# Substitutions in a nanobody against a GntR-type target

The target is an HTH gntR-type domain-containing protein from Eubacteriales. Its binding site spans helices, a strand and an adjoining loop, and mixes charged, polar and nonpolar side chains.

Target sequence: MMNWAIDTKERLYQKLADEIFFRVLHGEFPPGSKLPSRTVLIKEANTSQDTLRKALVQLTVQKVLFKTRQGVYVTSDEQVLKKVRQQYIERTISKCQSALKKVNCEANIQIENEFE

Starting nanobody (VHH): QVQLVESGGGLVQAGGSLRLSCAASGNTYSNNVMGWYRQTPGSQRELVATISSDGRYYAGNTNYVDSVKGRFTISGDNAKNTVYLQMSSLKPEDTAVYYCNLDTESGKTGETYDYWGQGTQVTVSS

Structure prediction before any mutation:
């Protein structure tokens, strides 16, 4: 009898953090702008205060956001955004390769050419 | 209403250690994040470390910026409503005013409140 390792981690805040990051990348939350209020974000994302708070902490650790007395702001540092984008891409490729390996498929996945 | 009082700052030589304390008075509610931020003149406040809910001490509830990982440890003592930042291997670039922050919500309406302390100076000499 083998021990099964089933990943059951609840990462609702991780998914929310990613979603906010995509909106930063797509310009809905422009560089240097003030992020919408927590009340607005909770309503639009259909989420809880706790989930949003944790998502904002993650994005602040990544330096995508920064907190001031006037609110939470989006970075103007394009190098930060490029780094976080690249980390997301690498994580996504790794997950895909790991999933394929479970069905005995070994594939190398590459991002081809410049993506800008 | 909550008041935050920082202590433990001072002058220390590079490579040295300091322990900052942030005592909270009043009702901090159970669903909160406490943290440390630091600021130099002319710059924005920078996140240093956070600890979520109840001030529990297990690592899964803490976050650090890359520049302090392995050198700083945040912890809490619920009985004292106090959060600590243990700083070691201090560098001149750690010189800043350190602020305690409490991000909490009211139990009645779920409104969020953001409290800041007055700050404590940390100076690391080369």
């Amino acid at each position: 009898m083998m021990n099964w390792a089933i990943d059951t981690k609840e990462r609702l805040y991780q998914k929310l953090a990613d979603e906010i990051f995509f909106r930063v990348l797509h310009g809905e939350f422009p560089p240097g702008s003030k992020l919408p209020s927590r009340t607005v974000l909770i309503k639009e994302a259909n989420t809880s205060q706790d989930t949003l708070r944790k998502a904002l902490v993650q994005l602040t650790v990544q330096k995508v956001l920064f907190k001031t007395r006037q609110g939470v702001y989006v970075t103007s540092d394009e190098q930060v955004l490029k780094k976080v984008r690249q980390q997301y891409i690498e994580r996504t490729i790794s997950k895909c390769q790991s999933a394929l390996k479970k069905v005995n498929c070994e594939a190398n996945i590459q991002i081809e050419n410049e993506f800008e | 209403q909550v008041q935050l009082v920082e202590s433990g700052g001072g002058l220390v030589q590079a490579g040295g250690s300091l322990r900052l304390s942030c005592a909270a008075s009043g009702n901090t509610y159970s669903n909160n994040v406490m943290g440390w931020y630091r600021q130099t003149p002319g710059s924005q406040r920078e996140l240093v470390a956070t600890i979520s809910s109840d001030g529990r001490y297990y690592a899964g509830n803490t976050n650090y910026v890359d520049s302090v990982k392995g050198r700083f440890t945040i912890s809490g003592d619920n009985a004292k409503n106090t959060v600590y930042l243990q700083m070691s291997s201090l560098k001149p670039e750690d010189t800043a005013v350190y602020y305690c922050n409490l991000d909490t919500e009211s139990g009645k309406t779920g409104e969020t409140y953001d409290y800041w302390g007055q700050g404590t100076q940390v100076t690391v000499s080369s």

Numbering runs sequentially along each chain, not by an antibody scheme. All structures and changes in binding here are computed, not measured.

## Gly110→His/Asp114→Arg

Q: In the binder's CDR3, the Gly110 backbone hydrogen-bonds to target Gln49, and Asp114 forms a salt bridge with target Lys67. What do histidine and arginine do in their places?

A: The candidate ranks worse than the starting design, which remains the running best. No reliable binding pose emerges. Arginine may repel the lysine that aspartate attracted, but the two substitutions cannot be judged separately.

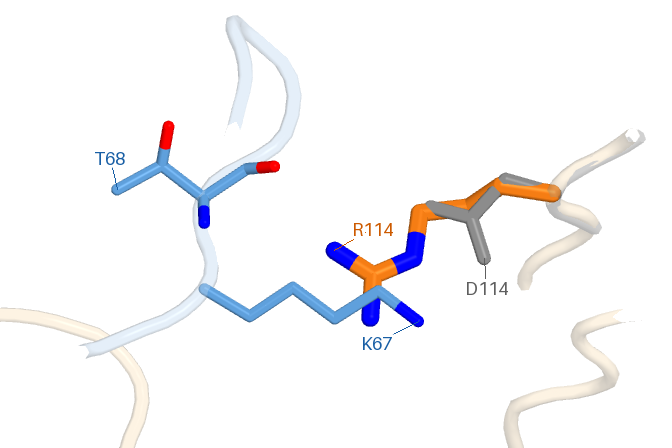
Asp114→Arg overlaid on the earlier pose near target Lys67 and Thr68, with the old side chain gray, the new one orange and target residues blue. Here and below, any dashes link polar atoms that lie close in one sampled model; a bond that most other predictions lack is treated as absent in the text.

## Asn32→Ser/Asn101→Val

Q: Binder Asn32 in CDR1 grazes target Arg53, while Asn101 in CDR3 hydrogen-bonds to target Lys67. How do serine and valine fare?

A: The pair brings a predicted loss and is dropped. The complex cannot be modelled with confidence. Valine's side chain cannot accept a hydrogen bond from lysine, a plausible cost, though the serine may also matter.

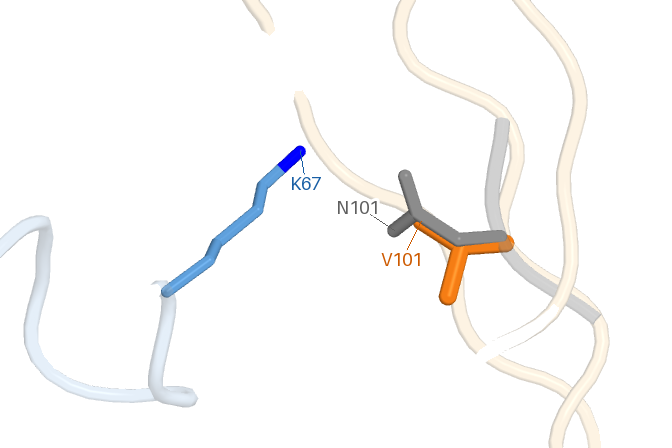
Asn101→Val beside target Lys67, overlaid on the earlier pose.

## Asn101→Phe

Q: What if binder Asn101 alone changes, trading the amide that bonds to target Lys67 for an aromatic ring?

A: This is expected to reduce affinity, so asparagine stays. Again the pose is uncertain. Phenylalanine, like valine, lacks the amide oxygen, suggesting that the lysine prefers a polar partner here.

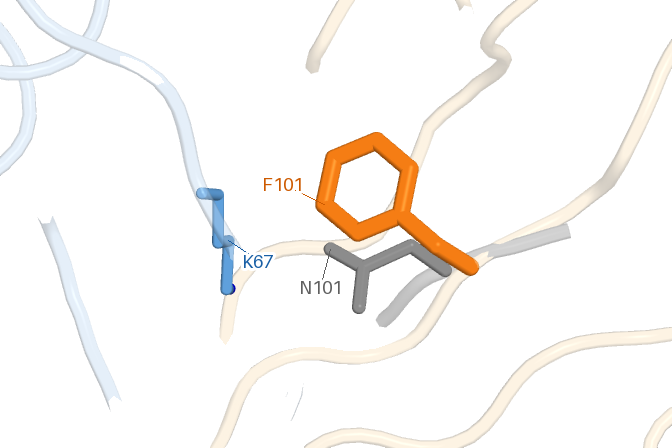
Asn101→Phe beside target Lys67.

## Val33→Leu/Thr112→Ala

Q: Binder Val33 in CDR1 rests against target Arg53, and Thr112 in CDR3 against target Arg38. What comes of enlarging the first and trimming the second?

A: A predicted gain makes this candidate the running best. Leu33 and Ala112 keep the same partners, so the contacts offer no clear explanation. Leucine may fit the arginine's hydrocarbon stem better, but neither substitution can take sole credit.

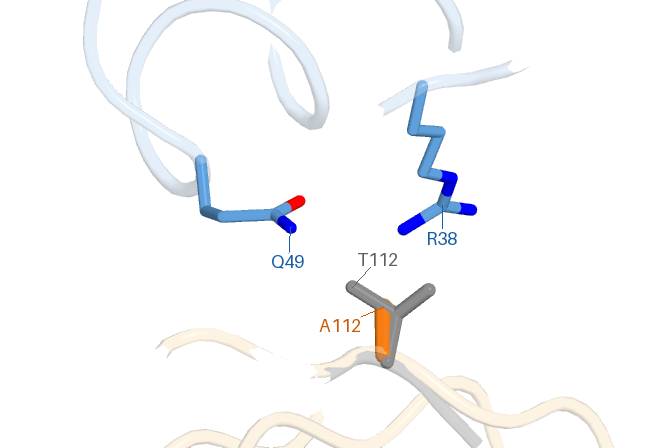
Thr112→Ala near target Arg38 and Gln49.

## Thr104→Ser

Q: Thr104 in the binder's CDR3 only brushes target Arg53. Does removing its methyl group matter?

A: Predicted binding is essentially unchanged, and threonine is retained. Serine makes no stable target contact, and the original touch probably contributes little.

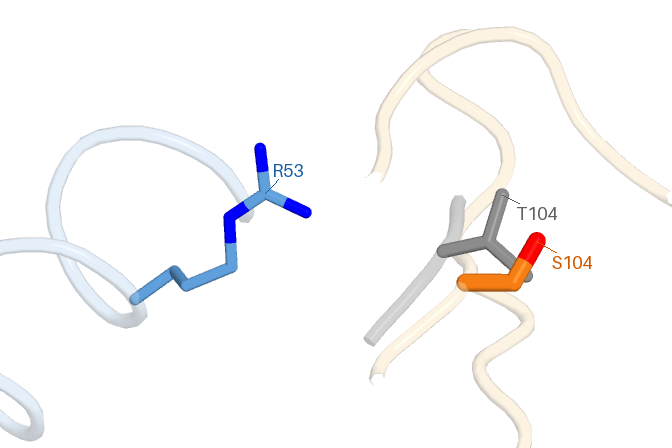
Thr104→Ser near target Arg53.

## Glu105→Ile

Q: Binder Glu105 in CDR3 lies against target Gln49. What follows when this acid becomes a branched hydrocarbon?

A: The substitution is predicted to boost binding greatly and joins the running best. Ile105 nestles against target Gln49, Asp50 and Arg53. Binder Asn31 gains a hydrogen bond to target Asp50, and binder Ala112 shifts from target Arg38 to Gln49.

Isoleucine probably covers the nonpolar portions of these helical residues while removing a negative charge close to target Asp50. A surface built from polar residues can still offer carbon atoms to pack against.

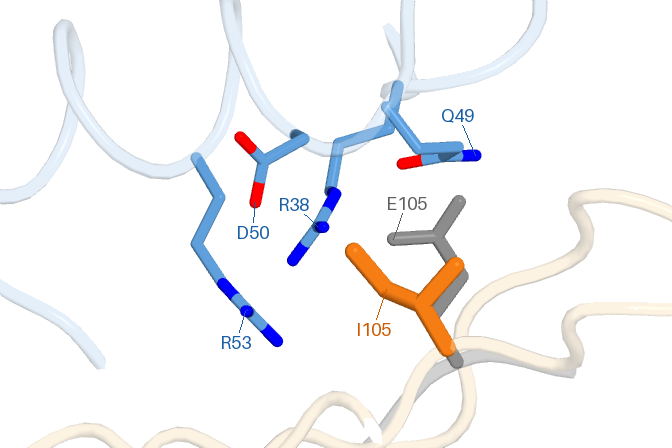
Glu105→Ile among target Arg38, Gln49, Asp50 and Arg53.

## Ser106→Asp

Q: The next binder residue in CDR3, Ser106, has no lasting contact with the target. What does a negative charge do here?

A: The candidate ranks about level and is set aside. Asp106 finds no partner either. The binder's Gly110 backbone bonds to target Gln49, while Ile105 loses target Asp50 and Ala112 loses target Gln49. These shifts may be minor or may cancel.

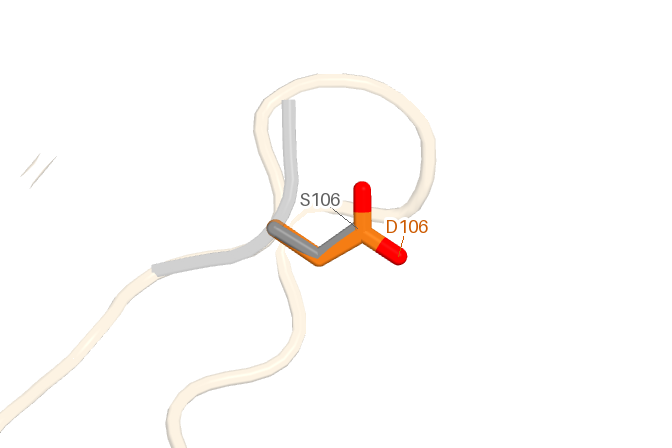
Ser106→Asp, with no target residue close enough to show.

## Asn32→Arg

Q: Binder Asn32 sits at the fringe of target Arg53. How does a long, positive side chain fare in this CDR1 position?

A: Expected affinity hardly moves, and the running best stands. Arg32 also only skims target Arg53, perhaps staying far enough away to limit repulsion. The bond from binder Asn31 to target Asp50 disappears, suggesting that it is not essential.

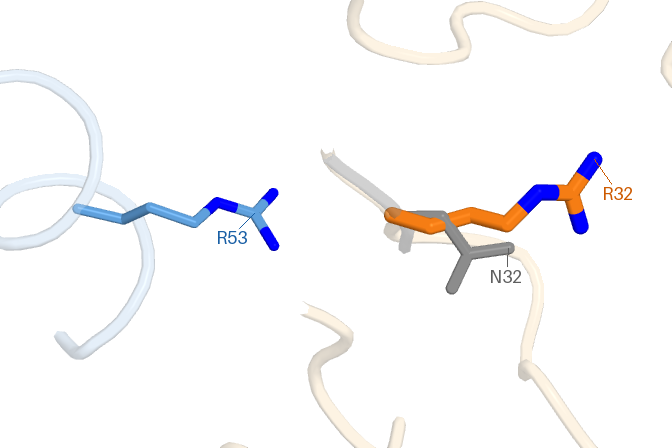
Asn32→Arg near target Arg53.

## Gly107→Glu

Q: Gly107 in the binder's CDR3 makes no consistent target contact. What happens when it acquires an acidic side chain?

A: The prediction is neutral, so glycine stays. Glu107 does not engage the target, which probably explains its tolerance. A salt bridge appears elsewhere, between binder Asp66 and target Lys83, without evident benefit.

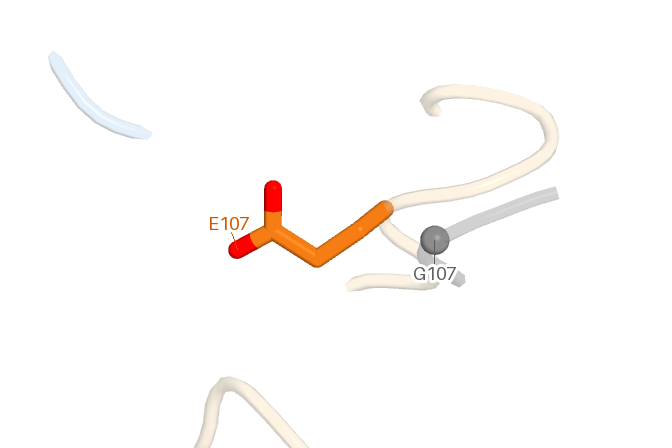
Gly107→Glu, with no target residue near enough to draw.

## Ser52→Tyr

Q: Binder Ser52 in CDR2 has no regular partner on the target. What is the effect of a much larger tyrosine?

A: There is no clear predicted gain or loss, and the substitution is not kept. Tyr52 just reaches target Arg53, probably too lightly to help. The bridge from binder Asp66 to target Lys83 appears here too.

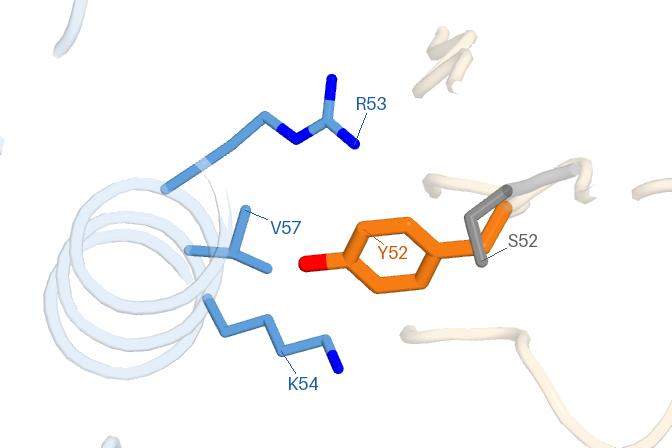
Ser52→Tyr near target Arg53, Lys54 and Val57.

## Leu33→Phe/Thr50→Ala

Q: Binder Leu33 leans on target Arg53, and Thr50 in CDR2 lightly touches target Val57. How do phenylalanine and alanine compare?

A: Together they are predicted to diminish binding and are discarded. Phe33 contacts target Arg53 and Val57, while Ala50 has no stable contact. Binder Glu46 gains a salt bridge to target Lys63, and binder Asn31 loses its bond to target Asp50. The ring may be too bulky, or the threonine may have provided support. New contacts alone do not guarantee a better fit.

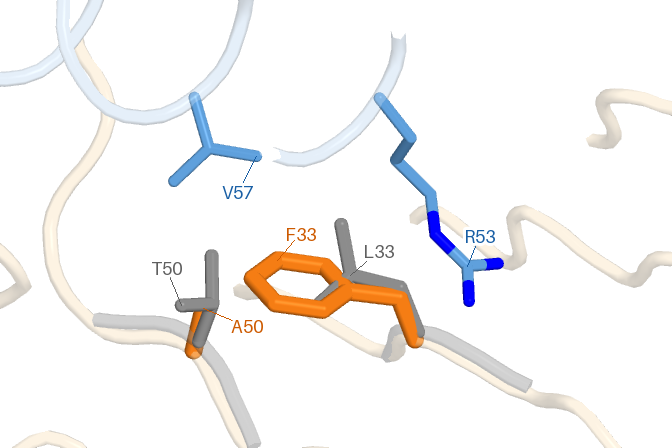
Leu33→Phe/Thr50→Ala near target Arg53 and Val57.

## Asn31→Ser/Ile105→Glu

Q: Binder Asn31 in CDR1 hydrogen-bonds to target Asp50 and Arg53, and Ile105 covers both along with target Gln49. What if the first shortens and the second reverts to glutamate?

A: The predicted loss is large, and neither change is adopted. Glu105 touches only target Gln49, Ser31 has just a backbone bond to target Arg53, and binder Leu33 loses that arginine. Binder Ala112 moves from target Gln49 back to Arg38, while binder Asp114 adds a bridge to target Arg38 and packing against Lys67.

Since Glu105→Ile alone gives a large predicted gain, its reversal is the likely main cause, although Ser31 may contribute.

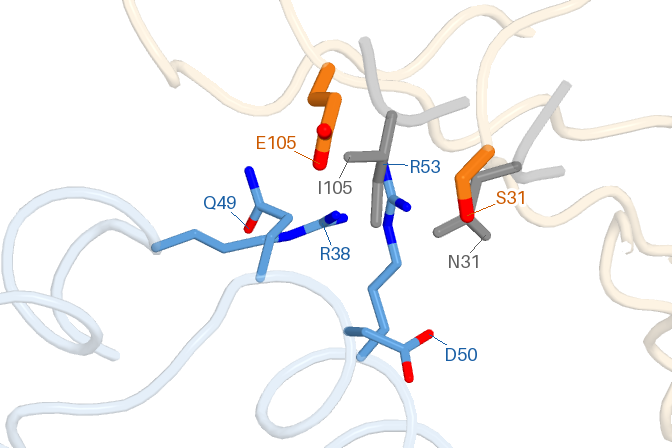
Asn31→Ser/Ile105→Glu among target Arg38, Gln49, Asp50 and Arg53.

## Ala112→Pro

Q: Binder Ala112 sits against target Gln49. How does CDR3 respond to proline, which restricts the backbone?

A: The candidate ranks much the same, leaving alanine in place. Pro112 touches both target Arg38 and Gln49. The position seems to accept either compact, nonpolar residue.

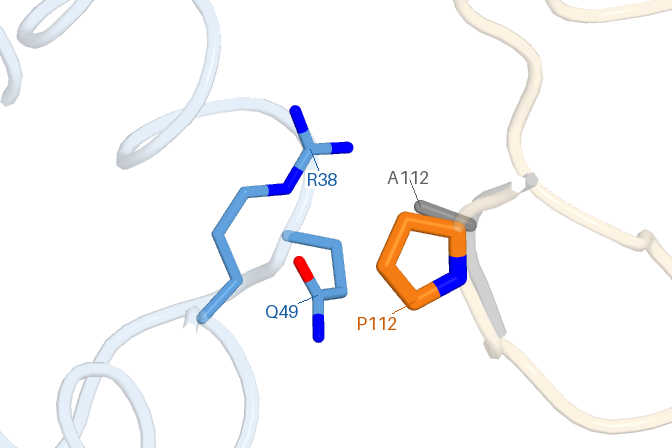
Ala112→Pro near target Arg38 and Gln49.

## Thr104→Glu

Q: Binder Thr104 makes glancing contact with target Arg53. What does a charge opposite to the arginine's do?

A: Modelled binding holds steady, and the substitution is left out. Glu104 still only grazes the arginine, and binder Ala112 loses contact with target Gln49. No salt bridge forms, perhaps because the side chain is poorly oriented for one.

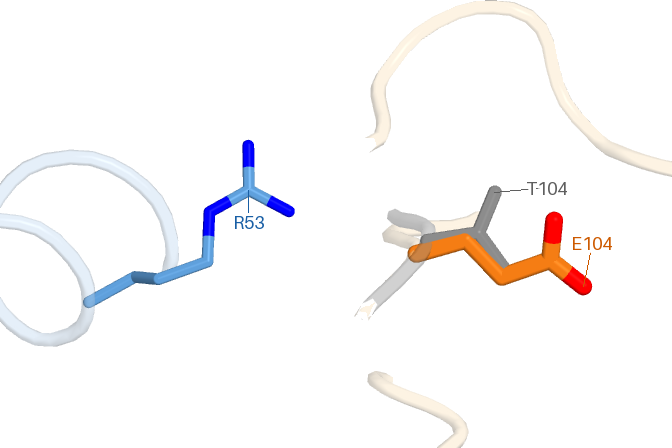
Thr104→Glu near target Arg53.

## Asp103→His/Ile105→Thr

Q: In the binder's CDR3, Asp103 forms salt bridges with target Arg38, Arg53 and Lys67, and also meets Arg53 through packing and a backbone hydrogen bond. Ile105 rests on target Gln49, Asp50 and Arg53. What results from histidine and threonine?

A: This candidate ranks far worse and is rejected. It yields no trustworthy pose. Histidine removes the negative charge amid the basic residues, and threonine offers less nonpolar surface than isoleucine. Either or both could account for the predicted loss.

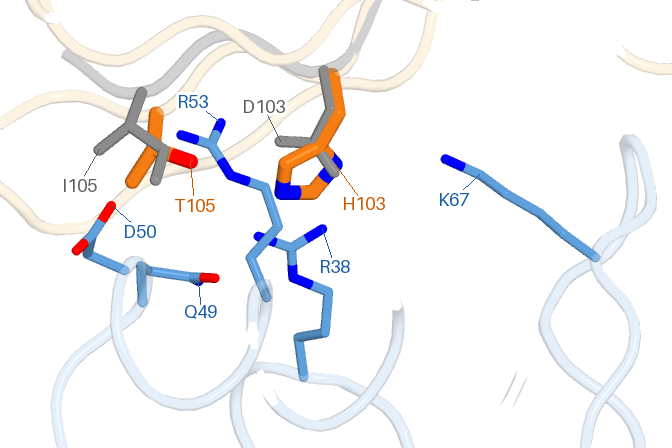
Asp103→His/Ile105→Thr overlaid on the earlier pose, with target Arg38, Gln49, Asp50, Arg53 and Lys67.

## Val33→Leu/Glu105→Ile/Thr112→Ala

The overall best design carries these three substitutions, which together are expected to enhance affinity greatly over the start. Its interface is predicted with moderate confidence.

Final sequence: QVQLVESGGGLVQAGGSLRLSCAASGNTYSNNLMGWYRQTPGSQRELVATISSDGRYYAGNTNYVDSVKGRFTISGDNAKNTVYLQMSSLKPEDTAVYYCNLDTISGKTGEAYDYWGQGTQVTVSS

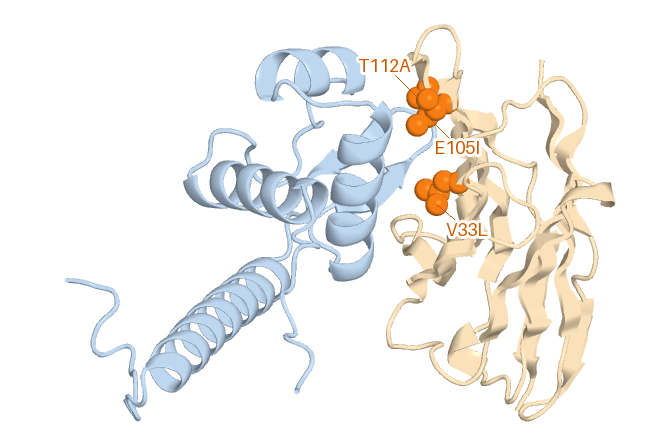
The final complex, with the target pale blue, the binder pale orange and side chains that differ from the start as orange spheres.

## What this target wants from a binder

The predictions most clearly favor a hydrophobic side chain, here isoleucine, at binder position 105, against target Gln49, Asp50 and Arg53. They also favor Leu33 and Ala112 as a pair, with proline tolerated at 112.

The target's basic residues appear to want acidic or polar partners. Binder Asp103 bridges target Arg38, Arg53 and Lys67, while binder Asn101 and Asp114 also engage that lysine. Of these binder positions, only 101 is tested alone. Framework residues complete the modelled interface, including Leu47 on target Thr60 and Val61, and Tyr37 and Trp116 on target Lys67, though their importance is untested.

Substitutions at binder positions 52, 104, 106 and 107, and arginine at 32, make little predicted difference. The predictions argue against glutamate at 105 and hydrophobic replacements for Asn101. Less certainly, they also disfavor phenylalanine at 33 and giving up the acids at 103 and 114.